The starting design was an antibody Fv, with heavy (HC) and light (LC) variable domains, modelled against a DUF3489 domain-containing protein from Rhodobacterales. Every structure here was predicted and every binding outcome inferred from those predictions; nothing was measured.

Target sequence: MIIDPKSKTKVQASKPTGQKLTRQQQLAKLLCRKSGASVAQIQKAFGWQPHTARAAISMLRKGGMAIERTDTGKGPVYGAASEG

Starting design, numbered sequentially along each chain: VH: QVQLVQSGAEVKKPGSSVKVSCKASGGSINDDAIGWVRQAPGQGLEWVGSVIAPAEITNYARKFQGRVTITADKSSNIAYMELTSLRFEDTAVYYCARLLGLESEYDPDDYYFVFDVWGQGTTVTVSS VL: QSALTQPPSASGSPGQSVTISCTGTYNDVRRFNYVSWYQQHAGKVPKLMIFEVSKRPSGVPDRFSGSKSGNTASLTVSGLQAEDEADYYCSSRGSSPELVVFGGGTKLTVL

Structure prediction before any mutation:
């Protein structure tokens, strides 16, 4: 069986908040919040497919960002390890 | 059905740069990652780097850090790989491929990657 | 030097089974199920044959199978056919910053 990720989500630019952050910086900032983010929250924030959100998390980790997974009753949540 | 079509062969001198393009057709790469893999004559496959097109998040193999830049143009549906300070050993076929981040059914802590759709390759020859 | 070690060559006669090994470390083979296998005929682009150690994409015949034991993943080609003559590469997740790592490749010859 061929793995088909089924891309259907259109990326939509968000309104500026007065400071220009790259998408990578925006994702890192989202993950640095106390609550972190689920894959679904990342998808909603950026208009991405689930496999894209998963790839983004992994690529930030490979680039050196400490990201921890916490399993919750509503699924996994990813957050930056800011305190150690 | 996504297909990846790459720019044509290049002949370059040592010390110069090359920029290879990879255009998706029959679908969009704007929701996916694109990876670049090279193969020198008679040699194996070597990962160069990858980009998530909509996010411009990149990772490069340690060997290429400082010499490679991978970008994506969301409006044209094209990914690019630029390699600078070319050397004879950079002579290779350069493939772009769709990189899928997959969740393992056995370990949800991390993700793994496969290349499921490959471009036809672009031959880059570095010669004096 | 590749972090995943494959034999440079393997051979078999039509109808036989051949197994190609891919030896790595605890983190790239044993601990997780991230090993994939690619087939590349001479002058052609690579094709994904096996992912997640043992799963086959649609269109790959079931005579291609994958497994692992300890730090070694294996691709087995049963009922060997002339068209199976190709180079075979394993791949897995690399250590930071490497997102993907490939083995050195194995040239399979059908005698």
């Amino acid at each position: 069986m061929i793995i088909d990720p089924k891309s259907k989500t259109k990326v939509q630019a968000s309104k500026p908040t007065g400071q220009k952050l790259t998408r990578q910086q925006q994702l890192a900032k989202l993950l640095c919040r106390k609550s972190g983010a689920s894959v679904a929250q990342i998808q909603k924030a950026f208009g991405w497919q689930p496999h894209t959100a998963r790839a983004a998390i992994s690529m930030l980790r490979k680039g050196g960002m400490a990201i921890e997974r916490t399993d919750t009753g509503k699924g996994p949540v990813y957050g930056a390890a800011s305190e150690g | 059905q996504v297909q990846l079509v790459q720019s044509g062969a290049e002949v370059k001198k040592p010390g110069s740069s090359v920029k290879v393009s990879c255009k998706a057709s029959g679908g969009s790469i704007n929701d996916d990652a694109i990876g670049w893999v090279r193969q020198a004559p008679g040699q194996g496959l070597e990962w160069v780097g990858s980009v998530i097109a909509p996010a411009e998040i990149t990772n490069y193999a340690r060997k290429f850090q400082g010499r490679v830049t991978i970008t994506a143009d969301k409006s044209s549906n094209i990914a690019y790989m630029e390699l600078t300070s070319l050397r004879f050993e950079d002579t290779a076929v350069y493939y772009c491929a769709r990189l899928l981040g997959l969740e393992s059914e056995y370990d949800p802590d991390d993700y793994y990657f496969v290349f499921d759709v490959w471009g036809q390759g672009t031959t880059v020859t570095v010669s004096s | 030097q590749s972090a995943l070690t494959q034999p440079p060559s393997a051979s078999g006669s039509p109808g036989q089974s051949v197994t190609i090994s891919c030896t790595g470390t605890y983190n790239d083979v044993r601990r997780f199920n991230y090993v994939s296998w690619y087939q590349q005929h001479a002058g052609k682009v690579p094709k994904l044959m096996i992912f997640e150690v043992s799963k086959r994409p649609s269109g790959v015949p079931d005579r291609f199978s994958g497994s692992k034991s300890g730090n070694t993943a294996s691709l087995t080609v049963s009922g060997l056919q002339a068209e199976d003559e190709a180079d075979y590469y394993c791949s897995s997740r690399g250590s930071s910053p490497e997102l993907v790592v490939f083995g050195g490749g194995t040239k399979l010859t059908v005698l």

The Fv sat on a largely helical surface. CDR-H2 supplied a hydrophobic patch, with HC I52 and I57 against target A56 and M59, and HC P54 and A55 against target W48. In CDR-H1, the backbone of HC D31 hydrogen-bonded to target T52. CDR-H3 added aromatic packing through HC Y111 and F113, plus a salt bridge from HC D110 to target R61, while CDR-L3 gathered around target K62.

## Mutant 1: LC P97Y and L99Y

The binder bearing LC P97Y and L99Y was predicted to engage the target less tightly than the starting design did. LC P97 had only grazed target K62, whereas LC L99 had rested against target M59 and K62. The mutant could not be placed reliably, so its contacts were unknown. Two large rings may have crowded the site, or losing proline may have loosened the loop. The starting sequence remained the working design.

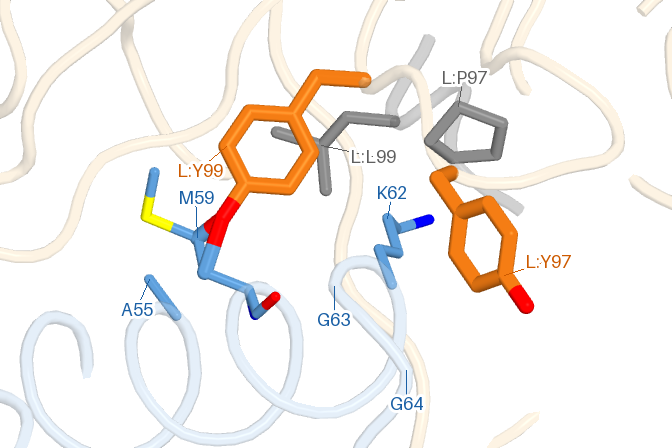
LC P97Y and L99Y near target M59 and K62, with old side chains in gray, new ones in orange and target residues in blue. The close-ups each come from a single predicted structure, whose polar contacts are dashed; the discussion ignores those that don't recur across predictions.

## Mutant 2: HC D110E and LC G94Q

Together, HC D110E and LC G94Q probably impaired binding, as modelled. HC D110 had bonded to target S58 and R61, and the LC G94 backbone to target K62. No dependable pose emerged for the mutant. Glutamate holds the same charge farther out, and glutamine restricts a backbone more than glycine does, so either could have upset these polar contacts. Both were dropped.

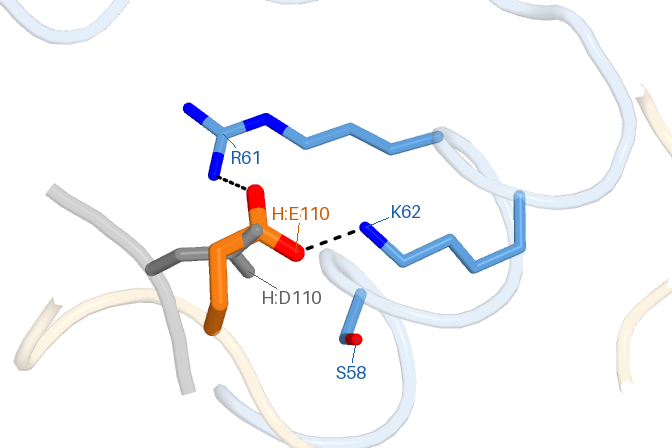
HC D110E beside target S58, R61 and K62.

## Mutant 3: HC A55I

Next to the working design, the HC A55I mutant was predicted to bind worse. The alanine had lain against target W48, but with isoleucine the binding arrangement became uncertain. A space suited to a methyl group may not have accepted a branched side chain, and alanine stayed.

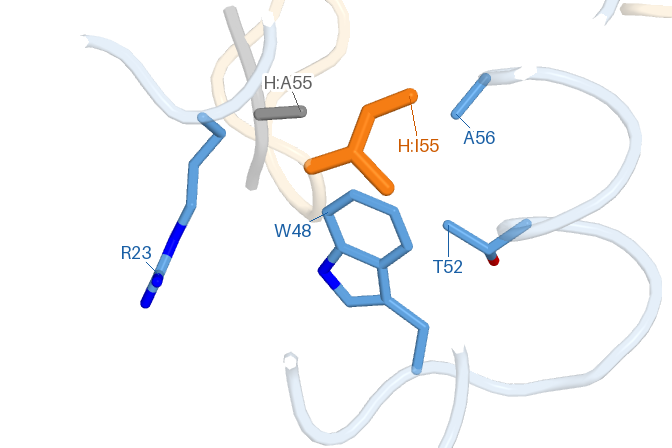
HC A55I among target R23, W48, T52 and A56.

## Mutant 4: HC P54I

The replacement HC P54I was made, and the computed outcome for binding was a large improvement. Like proline, isoleucine leaned on target W48. Elsewhere, the HC D31 backbone gained a hydrogen bond to target H51, and HC E103 formed a salt bridge with target R54. Isoleucine may have covered the indole ring better, or releasing proline's constraint may have let the loops settle. This mutant became the working design.

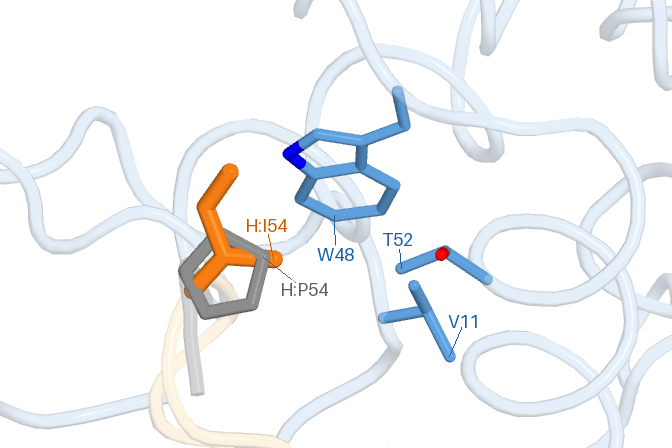
HC P54I with target V11, W48 and T52.

## Mutant 5: HC E56D and I57M

The binder bearing HC E56D and I57M was expected to hold the target less tightly than the working design did. HC position 56 stayed marginal, brushing target R23 instead of Q24. Methionine at HC 57 met the same target residues as isoleucine had: Q24, A56, M59 and L60. The contacts thus offered no clear explanation, and neither replacement could be blamed alone. Neither was kept.

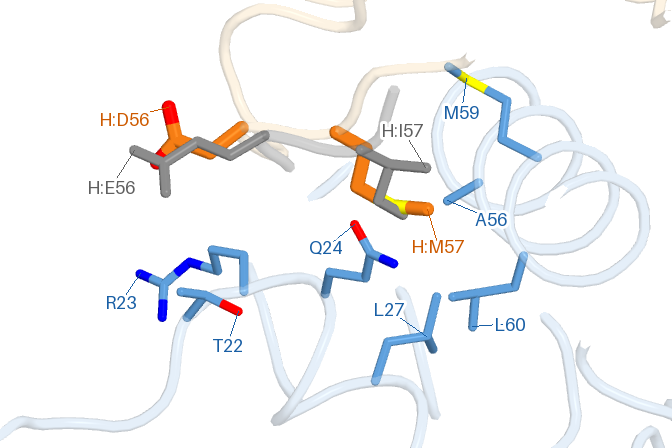
HC E56D and I57M near target R23, Q24, A56, M59 and L60.

## Mutant 6: HC D31T

HC D31T probably impaired binding severely, according to the prediction. Aspartate had touched target Q49 while its backbone hydrogen-bonded to target H51 and T52; the threonine mutant had no trustworthy placement. Threonine branches close to the main chain and may have disfavored the loop shape behind those bonds. Aspartate was retained.

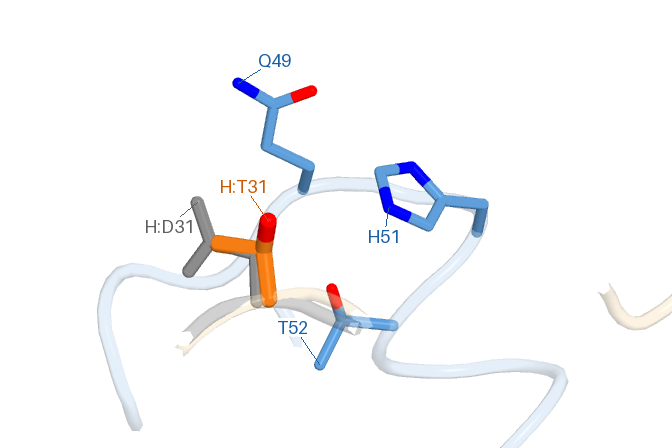
HC D31T beside target Q49, H51 and T52.

## Mutant 7: HC T58N

Compared with the working design, the HC T58N mutant was predicted to bind about equally well. Both side chains merely skimmed target Q24 and M59, consistent with a peripheral position. Nearby, HC E56 gained packing and a hydrogen bond to the backbone of target R23, without evident benefit. The replacement was not carried forward.

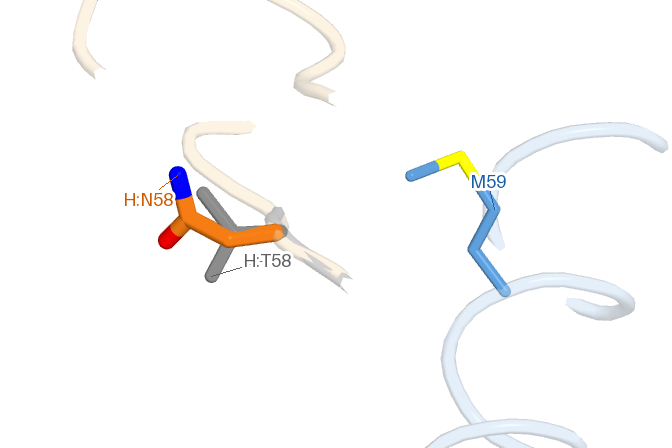
HC T58N near target M59.

## Mutant 8: HC D109Q

HC D109Q was introduced, and the result was essentially no change in predicted binding. The hydrogen bond from this position's backbone to target R61 survived, and glutamine added packing against target R69. The negative charge appeared dispensable in this setting, but the working design kept its aspartate.

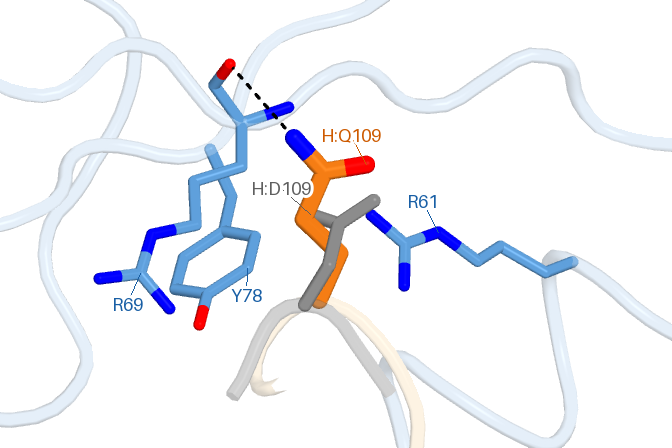
HC D109Q with target R61, R69 and Y78.

## Mutant 9: HC A33P and LC N33D

The binder bearing HC A33P and LC N33D was predicted to engage the target more tightly than the working design did. HC A33 had scarcely reached target M59, whereas proline pressed against target A55 and M59. LC position 33 made no lasting target contact in either form. HC E56 also engaged target R23, HC D31 left target Q49, and LC R93 no longer lay close to the like charge of target K62.

Added nonpolar contact from proline was a plausible cause, although an extra acidic residue might also have suited this basic target at a distance. The replacements were not tested separately, and both entered the working design.

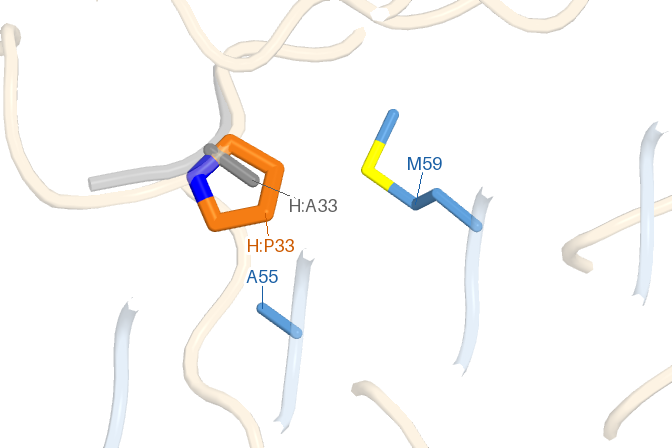
HC A33P beside target A55 and M59.

## Mutant 10: HC I52W

In the prediction, HC I52W probably weakened binding greatly. Isoleucine had fitted against target A55 and M59, and with tryptophan no convincing complex was obtained. The rigid indole was presumably too bulky for this close approach to the helix. It was discarded.

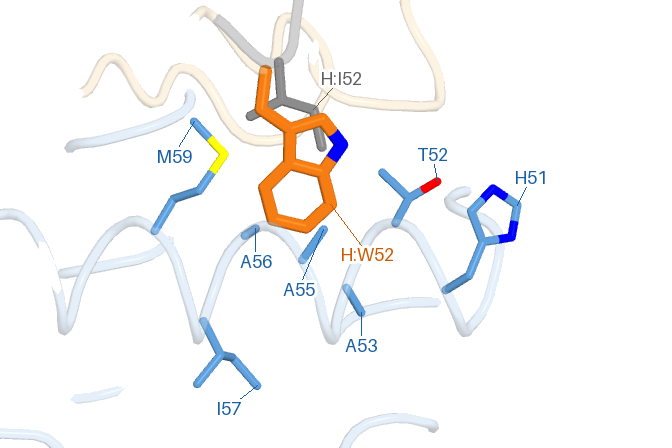
HC I52W, overlaid on the earlier design's pose, near target T52, A55, A56 and M59.

## Mutant 11: HC I52L

Set beside the working design, the HC I52L mutant was computed to bind better. Leucine kept the contacts with target A55 and M59 and also reached target T52 and A56, although LC R93 again came near target K62. Leucine matches isoleucine in size but branches one carbon farther out, so the gain likely reflected shape. It joined the working design.

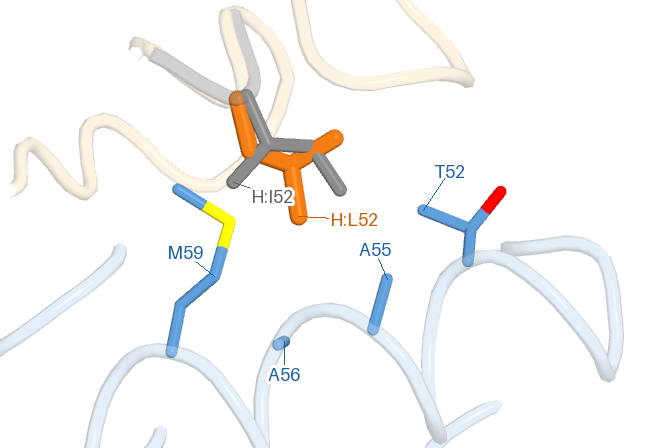
HC I52L with target T52, A55, A56 and M59.

## Mutant 12: HC L100A

The replacement HC L100A was made, and modelled binding stayed about the same. Neither side chain touched the target consistently, which probably explained the tolerance: even within CDR-H3, a residue need not belong to the interface. Leucine remained.

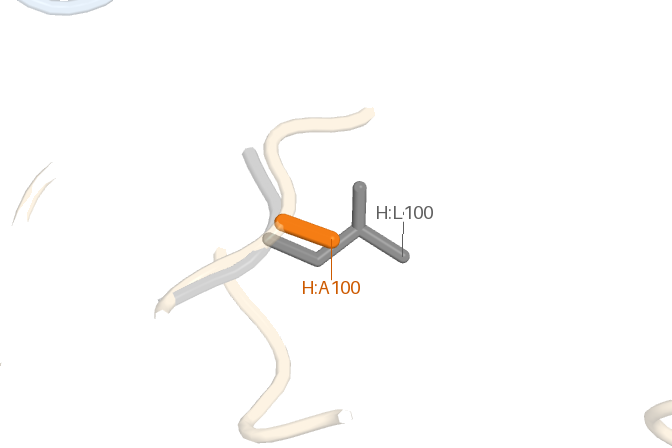
HC L100A, with no target residue near enough to be drawn.

## Mutant 13: HC L52Y

The binder bearing HC L52Y was predicted to engage the target far less tightly than the working design did. Tyrosine hydrogen-bonded to target T52 but lost contact with target A56, while HC F113 reached target M59. Meanwhile, the hydrogen bonds from the HC D31 backbone to target T52 and from HC D32 to target H51 disappeared. The ring seemed to gain its own bond at the expense of CDR-H1, and it was not kept.

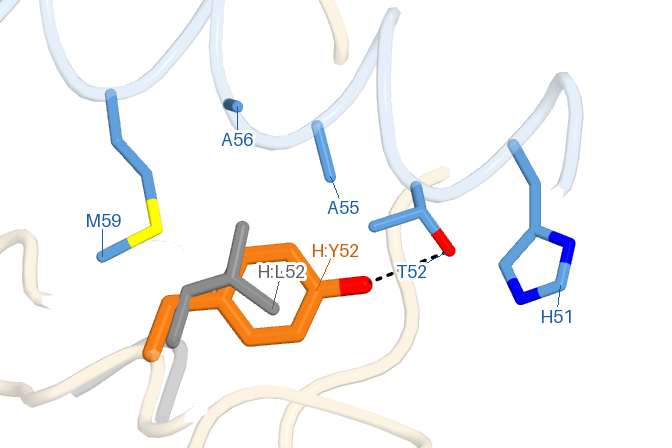
HC L52Y among target H51, T52, A55, A56 and M59.

## Mutant 14: HC I57L

HC I57L probably made little difference to computed binding. Leucine covered the same target patch of Q24, A56, M59 and L60, suggesting that either aliphatic shape served. Elsewhere, the salt bridge from HC D109 to target R69 was lost, HC Y111 exchanged its backbone bond to target S58 for packing, and the LC E98 backbone bonded to target K62. Isoleucine stayed.

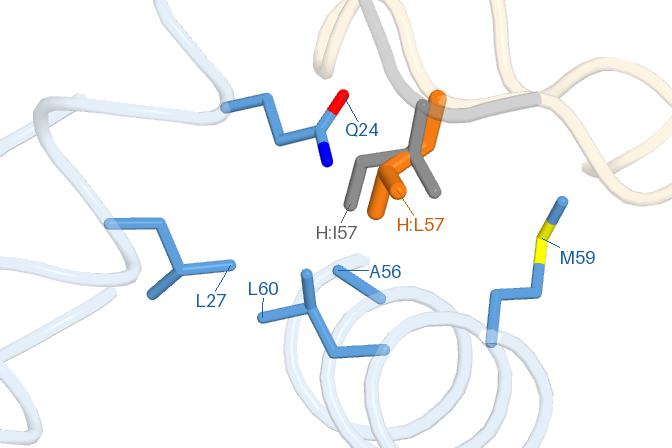
HC I57L near target Q24, L27, A56, M59 and L60.

## Mutant 15: LC E98M

Next to the working design, the LC E98M mutant was expected to bind much worse. Glutamate had made only glancing contact with target K62, and the mutant's pose was unresolved, so direct contacts did not explain the loss. The negative charge may have offset nearby positive charges or supported CDR-L3. Glutamate was retained.

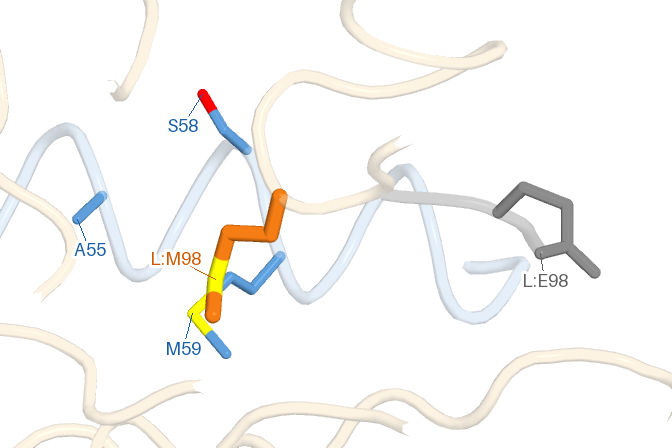
LC E98M, overlaid on the earlier design's pose, with target A55, S58 and M59.

## Mutant 16: HC L52F and Y111F

HC L52F and Y111F were introduced together, and the outcome was a steep decline in predicted binding. HC F52 kept leucine's partners and HC F113 reached target M59, but the HC D31 backbone lost its bond to target T52. HC F111 still lay against target R54 and A55, with packing on target S58 replacing a backbone hydrogen bond. This mutant alone could not apportion the loss, and both replacements were dropped.

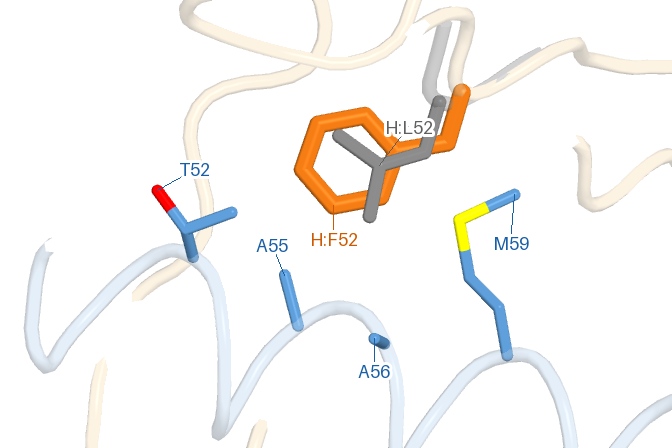
HC L52F, one of the paired replacements, beside target T52, A55, A56 and M59.

## Mutant 17: HC L52F

The binder bearing only HC L52F was predicted to hold the target less tightly than the working design did. Phenylalanine preserved the local packing but, as with tyrosine, HC D31 and D32 lost their hydrogen bonds to target T52 and H51. A ring here again appeared to disturb CDR-H1. The milder decline suggested that HC Y111F had added a cost of its own in the double mutant. Leucine stayed.

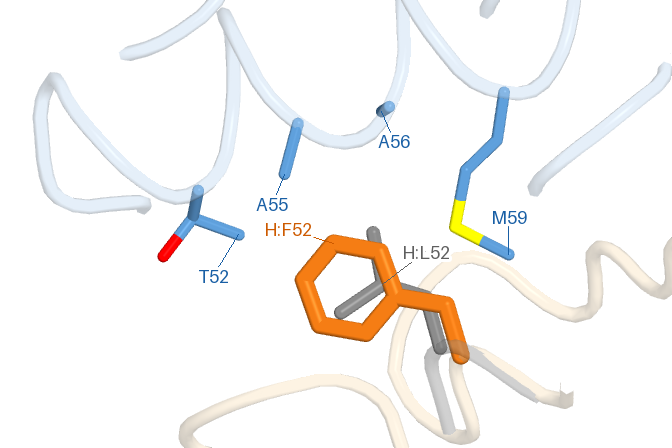
HC L52F with target T52, A55, A56 and M59.

## Mutant 18: HC D31N

HC D31N probably left binding about unchanged, as modelled. The backbone kept its hydrogen bond to target T52 and added one to target H51. Asparagine resembles aspartate in shape but is neutral, so the earlier loss with threonine more likely reflected shape than charge. The working design was left as it was.

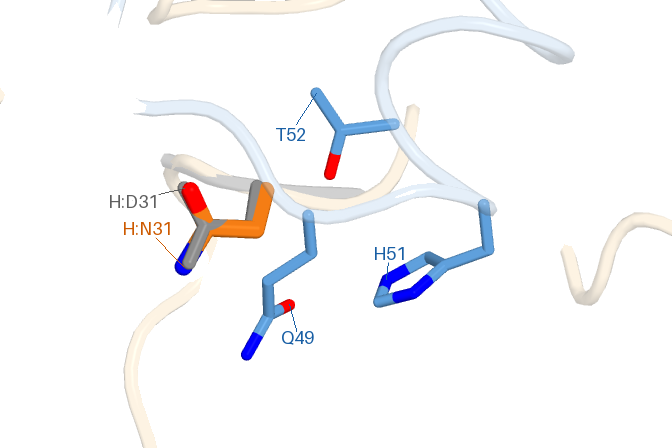
HC D31N beside target Q49, H51 and T52.

## The final design and what the target favored

The best design carried HC A33P, I52L and P54I with LC N33D. It was predicted to bind far better than the starting design, and its interface was modelled with confidence.

Final design: VH: QVQLVQSGAEVKKPGSSVKVSCKASGGSINDDPIGWVRQAPGQGLEWVGSVLAIAEITNYARKFQGRVTITADKSSNIAYMELTSLRFEDTAVYYCARLLGLESEYDPDDYYFVFDVWGQGTTVTVSS VL: QSALTQPPSASGSPGQSVTISCTGTYNDVRRFDYVSWYQQHAGKVPKLMIFEVSKRPSGVPDRFSGSKSGNTASLTVSGLQAEDEADYYCSSRGSSPELVVFGGGTKLTVL

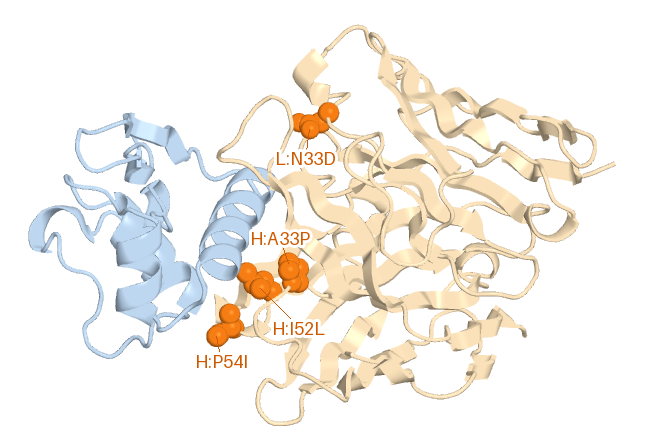
The whole final complex, with the target in pale blue, the binder in pale orange and side chains that differ from the start as orange spheres.

The predictions favored closely fitted aliphatic side chains over target W48 and the helical patch around target A55, A56 and M59. That meant leucine at HC 52, isoleucine at HC 54, a small alanine at HC 55, and isoleucine or leucine at HC 57. HC P33 extended this surface and was favored in combination with LC D33.

Around that core, the predictions favored preserving the polar rim: aspartate or asparagine at HC 31, with HC D32, facing target T52 and H51, and an unaltered CDR-L3, including LC E98, around target K62. In CDR-H3, HC Y111 and F113 laid aromatic rings on the helix, while HC D109 met target R61, R69 and Y78, at a position that had earlier tolerated glutamine.

The replacements to avoid, by these predictions, were aromatic rings at HC 52, isoleucine at HC 55, threonine at HC 31 and methionine at LC 98. The paired replacements at LC 97 and 99, at HC 110 and LC 94, and at HC 56 and 57 were also disfavored. Overall, the modelled target rewarded snug nonpolar packing that left the neighboring hydrogen bonds intact.